Substitutions in a minibinder against a Ralstonia G domain-containing protein

This site on a G domain-containing protein from Ralstonia posed a mixed chemical problem. Its strands and loops exposed backbone groups able to form hydrogen bonds, while a neighbouring helix carried acidic, basic and hydrophobic side chains close together. A 63-residue minibinder had to accommodate both surfaces. Nothing was measured in the lab: every structure was computed, and each effect was judged from the predicted interface.

Target sequence: MTEVFARQVLILIGQNNTGKTSFQRHLLNYLCKEDKTRLRTNRSWPVKHQDAPRRFNSIYFANRSYQELRSTLPPIRKYVADALDTGAALTILSSHADASSTLDIEAMYEVSMERGYNPSVAFFSNGFNSYCKMYSKSYNWHERFIISNTRVRPQKNEKELIQSQLKLIAEDFGNLLMRRAALW

Starting binder sequence: MAARIRPERPPGPPPELIASERRKTVRARFSTPRYDFDEEATIAIDEKGNARARYDSKIRPRE

Modelled complex:
């Protein structure tokens, strides 16, 4: 009987304002039974959803894209290694999609593979640029996702509608993760 | 209605998964309120002892 759980990394790739941070916050609140209005620290959280398999017990959330805080963070390879060293079943990282991010994404992929993790990637439809297209094809991703978070037309309650959309998407993705973790 | 989460097939399996003689394929079907999923997972142990899993998912909106 194998007891080995396939350890996962999910890299969220997109420029600012594509929904990466809101997606992570809604996922945290859904899977970990939190009620956060903002993510403020990079850390692991226990999964508390009643449907989560026992092995899917923790998620590391990285609040912001590495490039936003590069001057205060360790070099990219150490940053990734430190995140993985928390031992979470799933580690979520974020990156921009531009020329200056290419080597950072490469390092995220390479360190994940070296450490025995299964790196996957998610892009957001409202910001799928030529760099995203290149990154999607550049590595042998365990899985690739497109998150369809189409822009809401300008209107009075636009922000609430965008958040409602992202909340539903994050809950659907959380359900996928829990079912997937059950496949061992 | 278009799926809001769209998995895309990777370009190919990692070489470690292809070379592994201990490869297994597991299939599952499940539903959420908005989608039906038909998943195929290929699971292998690589030469370093790491579990490698690759998923091929079909997602269909529910009516």
């Amino acid at each position: 009987m194998t007891e080995v759980f396939a350890r996962q990394v999910l890299i969220l790739i997109g420029q600012n304002n594509t929904g990466k941070t809101s997606f992570q916050r809604h996922l945290l609140n859904y899977l970990c039974k939190e009620d956060k209005t903002r993510l403020r620290t990079n850390r692991s959280w226990p999964v508390k959803h009643q449907d989560a398999p026992r092995r899917f017990n923790s998620i590391y959330f990285a609040n912001r894209s590495y490039q936003e805080l590069r001057s205060t963070l360790p070099p990219i390879r150490k940053y990734v290694a430190d995140a993985l060293d928390t031992g979470a079943a799933l580690t979520i990282l974020s990156s921009h999609a531009d020329a200056s991010s290419t080597l950072d994404i490469e390092a995220m992929y390479e360190v994940s593979m070296e450490r025995g993790y299964n790196p996957s990637v998610a892009f957001f439809s409202n910001g799928f640029n030529s760099y995203c297209k290149m990154y999607s094809k550049s590595y042998n991703w365990h899985e690739r996702f497109i998150i369809s978070n189409t822009r809401v037309r300008p209107q009075k309650n636009e922000k609430e509608l965008i958040q409602s959309q992202l909340k539903l998407i994050a809950e659907d993705f959380g359900n996928l993760l829990m079912r997937r973790a059950a496949l061992w | 209605m278009a799926a809001r989460i769209r998995p895309e097939r990777p370009p190919g399996p990692p070489p470690e998964l292809i070379a592994s003689e201990r490869r297994k394929t597991v299939r599952a079907r499940f539903s959420t309120p908005r989608y039906d999923f038909d998943e195929e997972a290929t699971i292998a142990i690589d030469e370093k002892g790491n579990a490698r899993a690759r998923y091929d998912s079909k997602i269909r909106p529910r009516e």

In the starting model, binder R4, R6 and E8 paired backbone to backbone with target S148, I146 and R144. Binder residues between F30 and E39 lay against the target helix bearing D172, L176, R179 and R180, and the binder's fourth strand, around N50 to S57, ran past target N118 and H142. Each variant was made from the best design so far, called the reference, and compared with it.

When E39Y+R54L was put into the binder, predicted affinity for the target fell. In the reference, binder E39 on the third strand formed a salt bridge with target R180, and binder R54 on the fourth hydrogen-bonded to target N140. The variant could not be placed reliably. Tyrosine lacks the charge for that bridge and leucine has no side-chain donor, but neither loss was isolated, and the starting design remained the reference.

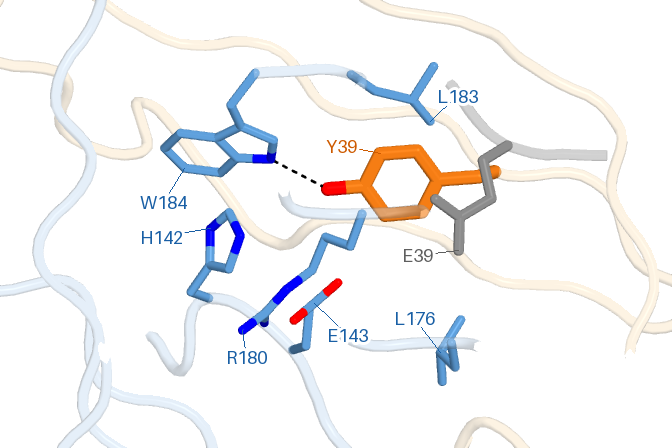
E39Y with target H142, E143, L176 and R180, showing the old side chain in gray, the new one in orange and target residues in blue. The close-ups each come from a single predicted structure, whose polar contacts are dashed; the text goes by what most predictions agree on, which may be fewer bonds.

In the presence of E8H, predicted binding appeared essentially unaffected. Binder E8, in a loop, rested against target R144 and I146 and made a backbone hydrogen bond with R144. Histidine kept all of this, touched target F128 and hydrogen-bonded to target S136. Nearby, binder P10 gained contact with target R144, while binder P7 left target F145 and binder R9 lost its bond to R144. Gains and losses may have cancelled, and the substitution was not kept.

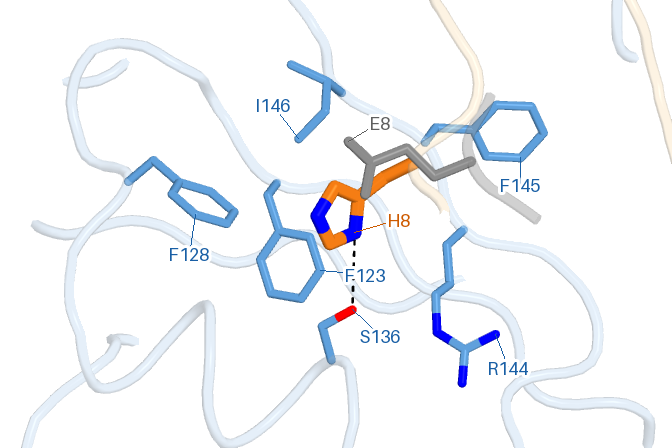
E8H with target F128, S136, R144 and I146.

Modelled binding with I43F+R52W improved. On the third strand, binder I43 had touched only target W184, whereas phenylalanine also reached target V4 and L183. On the fourth, tryptophan gave up the hydrogen bonds from binder R52 to the backbone of target M113 and Y117, but kept the packing against target M113 and G116 and extended it to N118 and H142. Broader aromatic surfaces plausibly outweighed the lost bonds, though neither substitution could be credited alone. Both entered the reference.

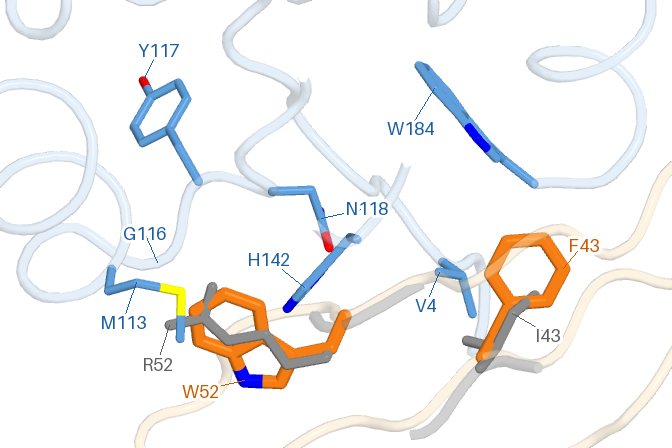
I43F+R52W with target V4, M113, G116, N118, H142 and W184.

With R4A+R34E, affinity was expected to decrease sharply. Binder R4, in the N-terminal loop, only grazed target I146 and S148 in this reference, whereas binder loop residue R34 lay against target L168 and formed a salt bridge with target D172. No dependable complex emerged for the variant. Repulsion between the new glutamate and D172 was a likely cause, although the alanine may have contributed. The pair was dropped.

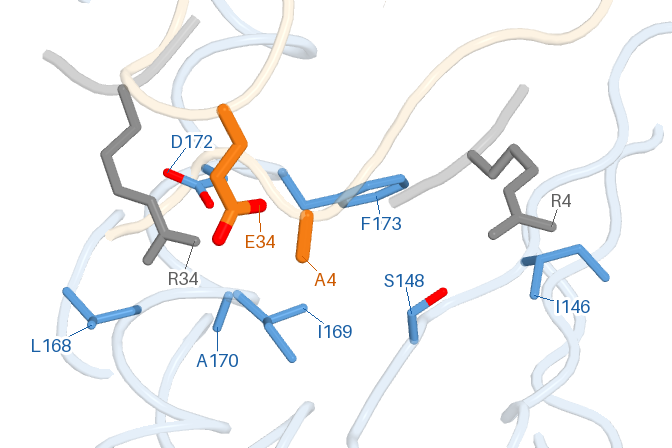
R4A+R34E, laid onto the earlier design's pose, with target I146, S148, L168 and D172.

Per the model, E8Q+Y35H probably lowered affinity. The binder shifted, and its loop position 8 moved from target R144 to target G116. On the third strand, binder Y35 had rested on target D172; histidine hydrogen-bonded to that residue and also touched target L168 and I169, while binder R34 lost its packing against D172. The added contacts apparently did not make up for the rearrangement, and the reference stood.

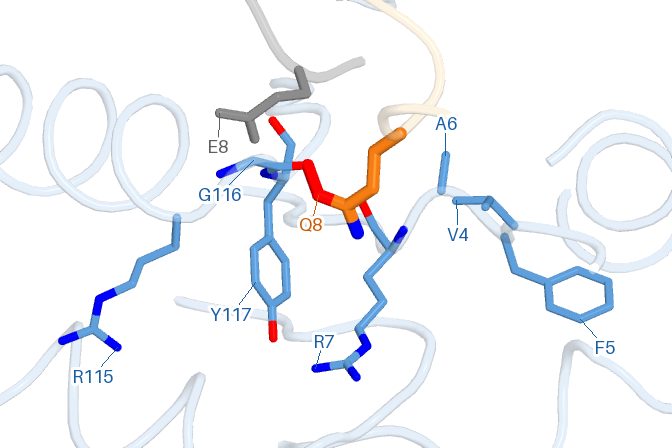
E8Q, with the old binder laid onto the new pose, near target V4, A6, R115 and G116.

Putting N50L+A51S into the binder made predicted affinity fall steeply. On the fourth strand, binder N50 had touched target G116, and binder A51 had sat against target A6 with its backbone bonded to target N118. The variant's position was too uncertain to read contacts from. A hydroxyl may have suited the nonpolar patch at target A6 poorly, or leucine may have fitted badly beside G116. Neither was retained.

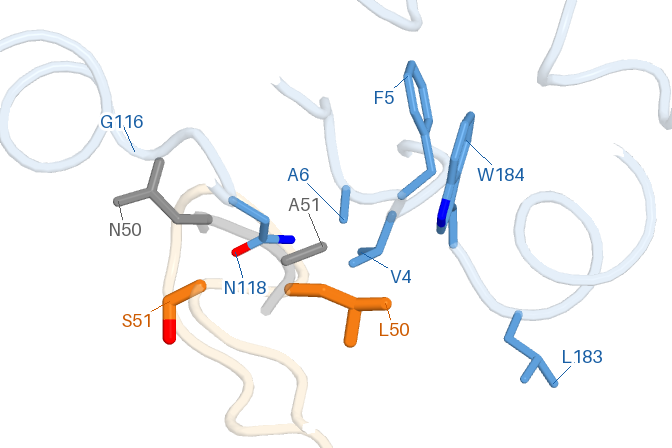
N50L+A51S with target V4, A6, G116 and N118.

In the presence of Y35L+F43A, computed binding appeared greatly diminished. The binder's third strand lost the ring that covered target D172 and the ring that met target V4, L183 and W184, and the model found no convincing placement. Loss of aromatic packing was a reasonable explanation, with the share of each position unknown. The reference kept both rings.

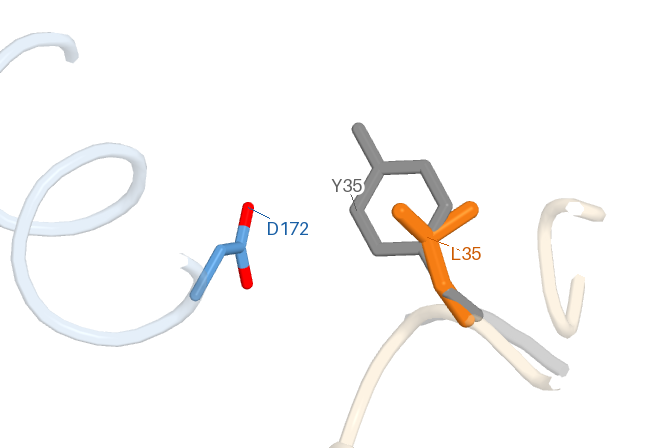
Y35L, laid onto the earlier design's pose, with target D172.

Predicted binding with S31F+Y55L worsened severely. Binder S31, on the second strand, had only brushed target R179, while binder Y55, on the fourth, lay against target E143 and R180 and hydrogen-bonded to target W184. The new contacts could not be established. Leucine lacks the flat ring and hydroxyl that suit such a partly polar site, but a bulky phenylalanine at position 31 could also have interfered. Both were discarded.

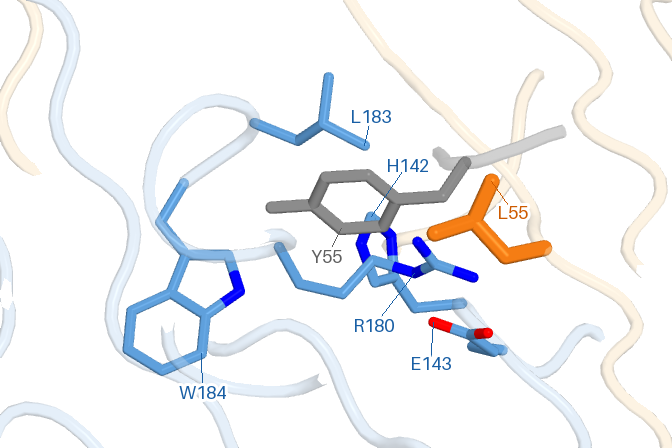
Y55L with target H142, E143, R180 and W184.

With A51V alone, affinity was expected to decrease greatly. Like alanine, the binder's valine touched target A6 and kept the backbone bond to target N118, and it also reached target V4 and F5. The binder shifted, however: its F43 lost target V4, and its Y55 gained a backbone bond with target H142. The branched side chain may have crowded this particular arrangement, though the contacts did not account for so large a loss. Alanine stayed.

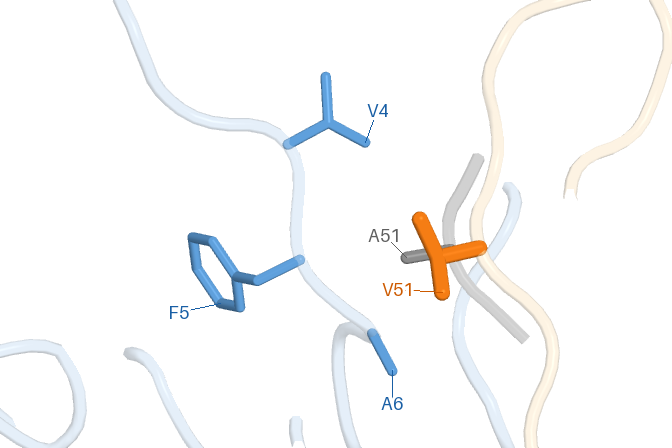
A51V with target V4, F5 and A6.

Per the model, P11L+A53I probably boosted affinity. Binder loop residue P11 had no consistent partner in the reference, whereas leucine lay against target R144. On the fourth strand, binder I53 preserved alanine's backbone bonds to target N118 and H142 and added packing against target A6 and W184. Binder F30 gained target L176 and binder R54 gained target H142, while binder F43 lost target V4 and W184. Larger nonpolar side chains plausibly filled unused space at one or both sites, and the pair was carried forward.

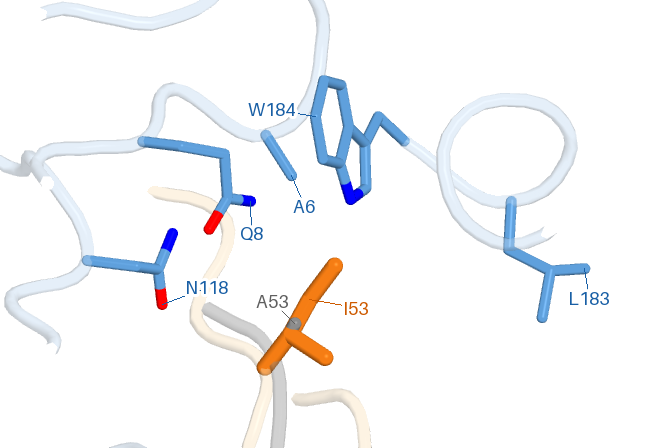
A53I with target A6, N118, L183 and W184.

When P13T+Y35R was introduced, predicted affinity fell a long way. Binder loop residue P13 had skimmed target N140 and binder Y35 had covered target D172, but neither replacement held a stable contact, even though arginine could in principle pair with aspartate. Binder F43 also lost target L183. New contacts from binder I5 to target I169 and from binder P14 to target N140 and H142 did not compensate. The missing ring or a looser loop may have been responsible, and the variant was set aside.

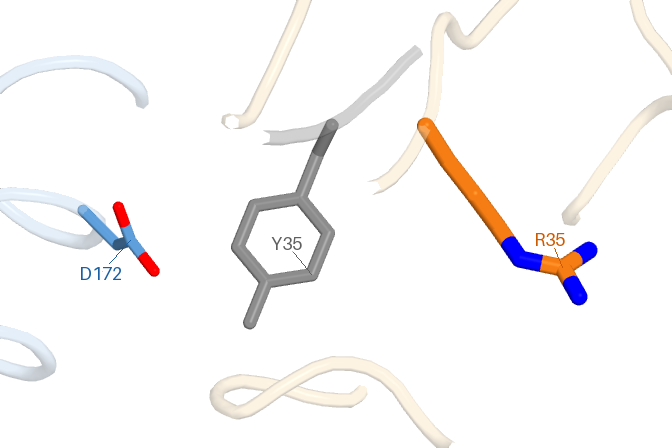
Y35R with target D172.

In the presence of A2P, modelled binding appeared about the same. Neither alanine nor proline made lasting contact with the target from this position in the binder's N-terminal loop, so stiffening the backbone there presumably mattered little. The reference was unchanged.

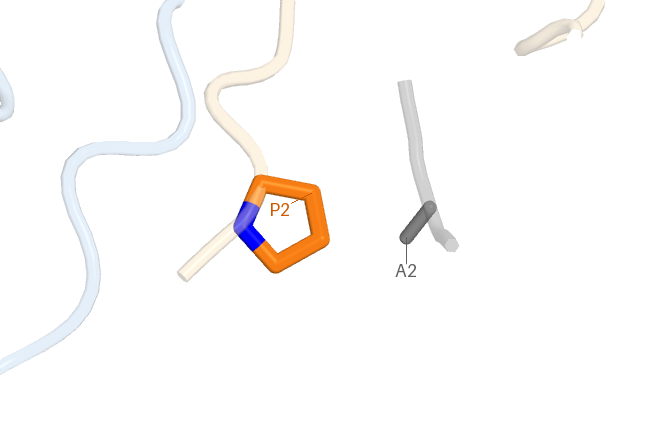
A2P, with the old binder laid onto the new pose and no target residue close enough to be drawn.

Computed binding with F30E+S31I worsened greatly. On the second strand, binder F30 had lain against target L176 and R179, and the backbone of binder S31 had bonded to R179. Both positions disengaged and the binder shifted. Its F37 gained target R179 and its I53 and Y55 gained target L183, but its R6 lost target I146, its F43 lost L183, and its I53 lost the backbone bond to target H142. A carboxylate was probably a poor replacement for a ring on nonpolar surface, although the isoleucine was not tested separately. Neither was kept.

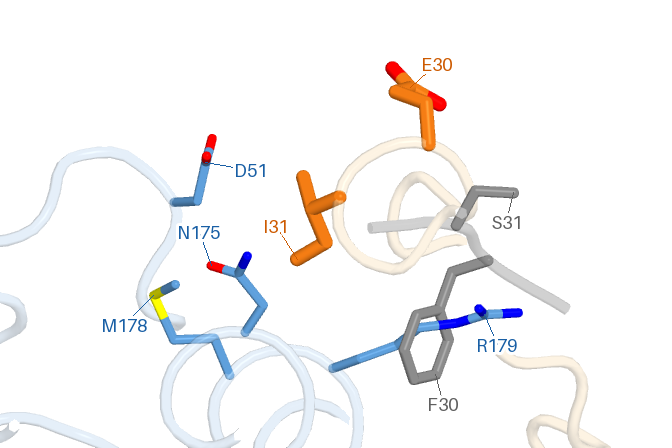
F30E+S31I, with the old binder laid onto the new pose, near target N175, M178 and R179.

With A51V made in the reference that now carried L11 and I53, affinity was expected to stay put. Valine again added target V4 and F5 to alanine's contacts with target A6 and N118. Binder R4 gained target Q165 and binder P14 gained target H142, while binder I53 lost target W184. This time the binder did not shift, suggesting that the earlier penalty depended on the surrounding sequence. Valine was not adopted.

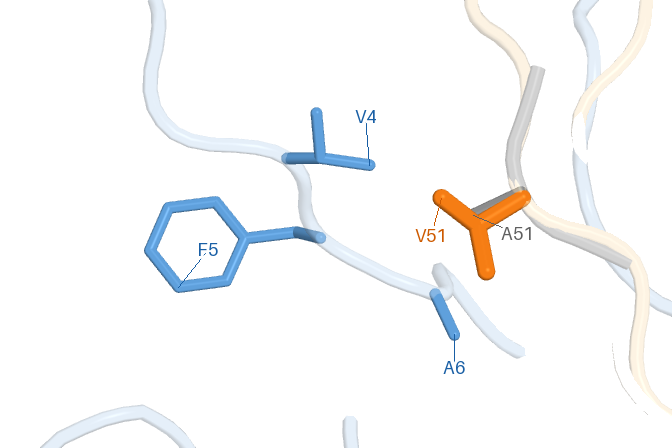
A51V beside target V4, F5 and A6.

Per the model, R34T probably lowered affinity. Threonine in this binder loop still touched target D172 and hydrogen-bonded to it, but lost arginine's salt bridge and its reach to target L168. Binder S31, Y35 and F43 also lost contacts with target R179, D172 and L183, respectively, although binder I5 and L11 gained packing elsewhere. A short neutral donor seemed an inadequate substitute for a long cation, consistent with the earlier variant containing R34E. Arginine was retained.

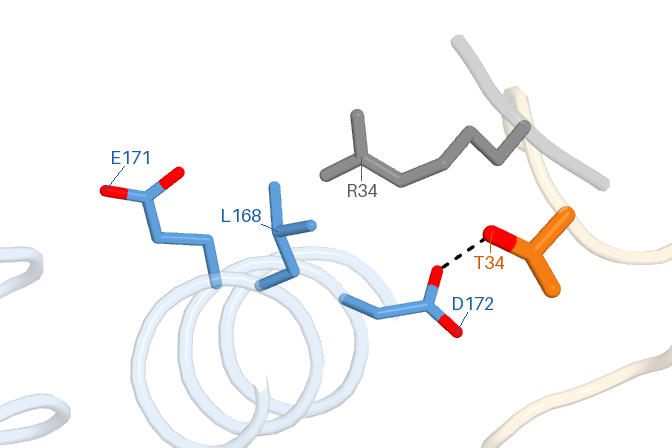
R34T with target L168, E171 and D172.

When R54Q was put into the binder, predicted affinity rose. Glutamine on the fourth strand gave up arginine's hydrogen bond to target N140 but stayed against target H142. That histidine also gained packing from binder P14 and from binder helix residue E16, which hydrogen-bonded to it. The shorter, neutral side chain may have let these residues close in. Leucine is also shorter and neutral, but its effect here had not been separated from that of E39Y. Q54 joined the reference.

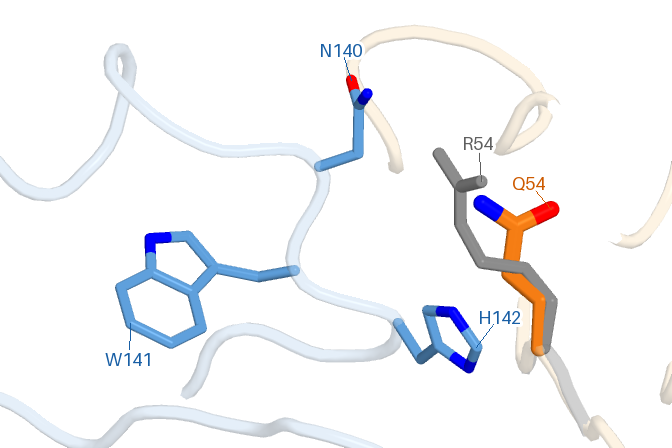
R54Q with target N140, W141 and H142.

In the presence of R6E+A51V, predicted binding appeared largely unaffected. On the first strand, binder E6 kept the backbone pairing with target I146 and traded arginine's packing there for a hydrogen bond to target S148. Valine once more extended alanine's contacts to target V4 and F5. Binder A3 gained target Q165 and I169 as binder R4 lost I169. The preserved backbone bonds may explain the tolerance, and the pair was not carried forward.

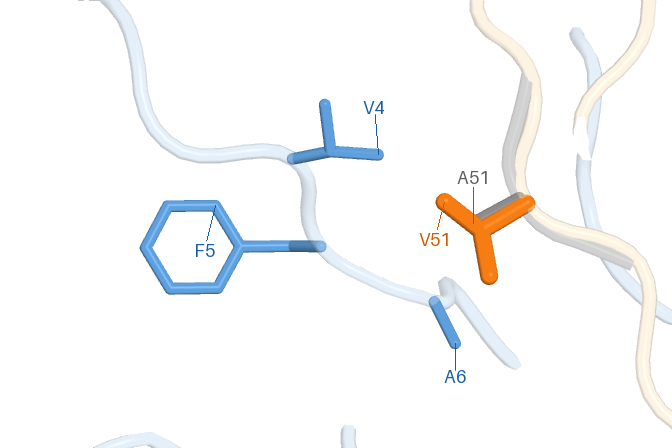
A51V shown against target V4, F5 and A6.

The best design overall was the starting binder with P11L+I43F+R52W+A53I+Q54 in place, the last arising from R54Q. It was predicted to bind far better than the start, and its interface was modelled with confidence.

Final binder sequence: MAARIRPERPLGPPPELIASERRKTVRARFSTPRYDFDEEATFAIDEKGNAWIQYDSKIRPRE

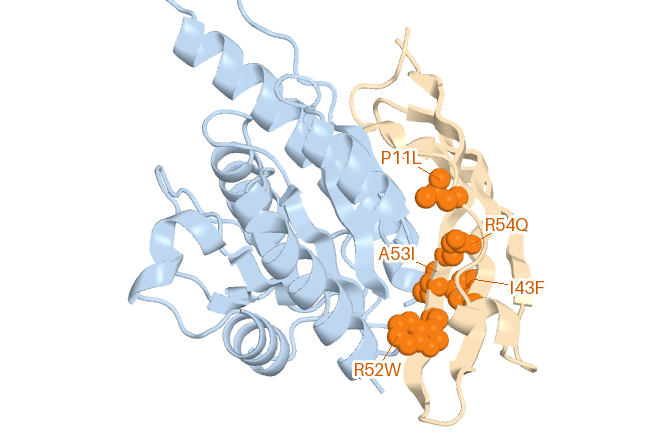
The whole final complex, with the target in pale blue, the binder in pale orange and side chains that differ from the start as orange spheres.

The predictions favored a binder anchored by backbone hydrogen bonds, from its positions 4, 6 and 8 to target S148, I146 and R144, and from its positions 51 and 53 to target N118 and H142. Around these bonds they favored substantial nonpolar or aromatic side chains: binder L11 at target R144, F43 at target L183, W52 between target M113 and H142, and I53 at target A6 and W184, with the caveat that these arrived in pairs. Binder I5 and F37 supplied further packing but were never varied. Among polar positions, single substitutions supported a long cation at binder position 34, facing target D172, and glutamine over arginine at position 54, beside target H142.

On the weaker evidence of paired substitutions, the predictions also favored keeping the binder's rings at F30, Y35 and Y55 and its acid at E39, opposite target R180. They argued against an acid facing target D172, a charge in place of binder F30, and leucine with serine at binder positions 50 and 51. Alanine was the safest choice at 51, where valine added contacts but was at best neutral. Every variant that visibly shifted the binder on the target was predicted to bind less well, whatever new contacts it made.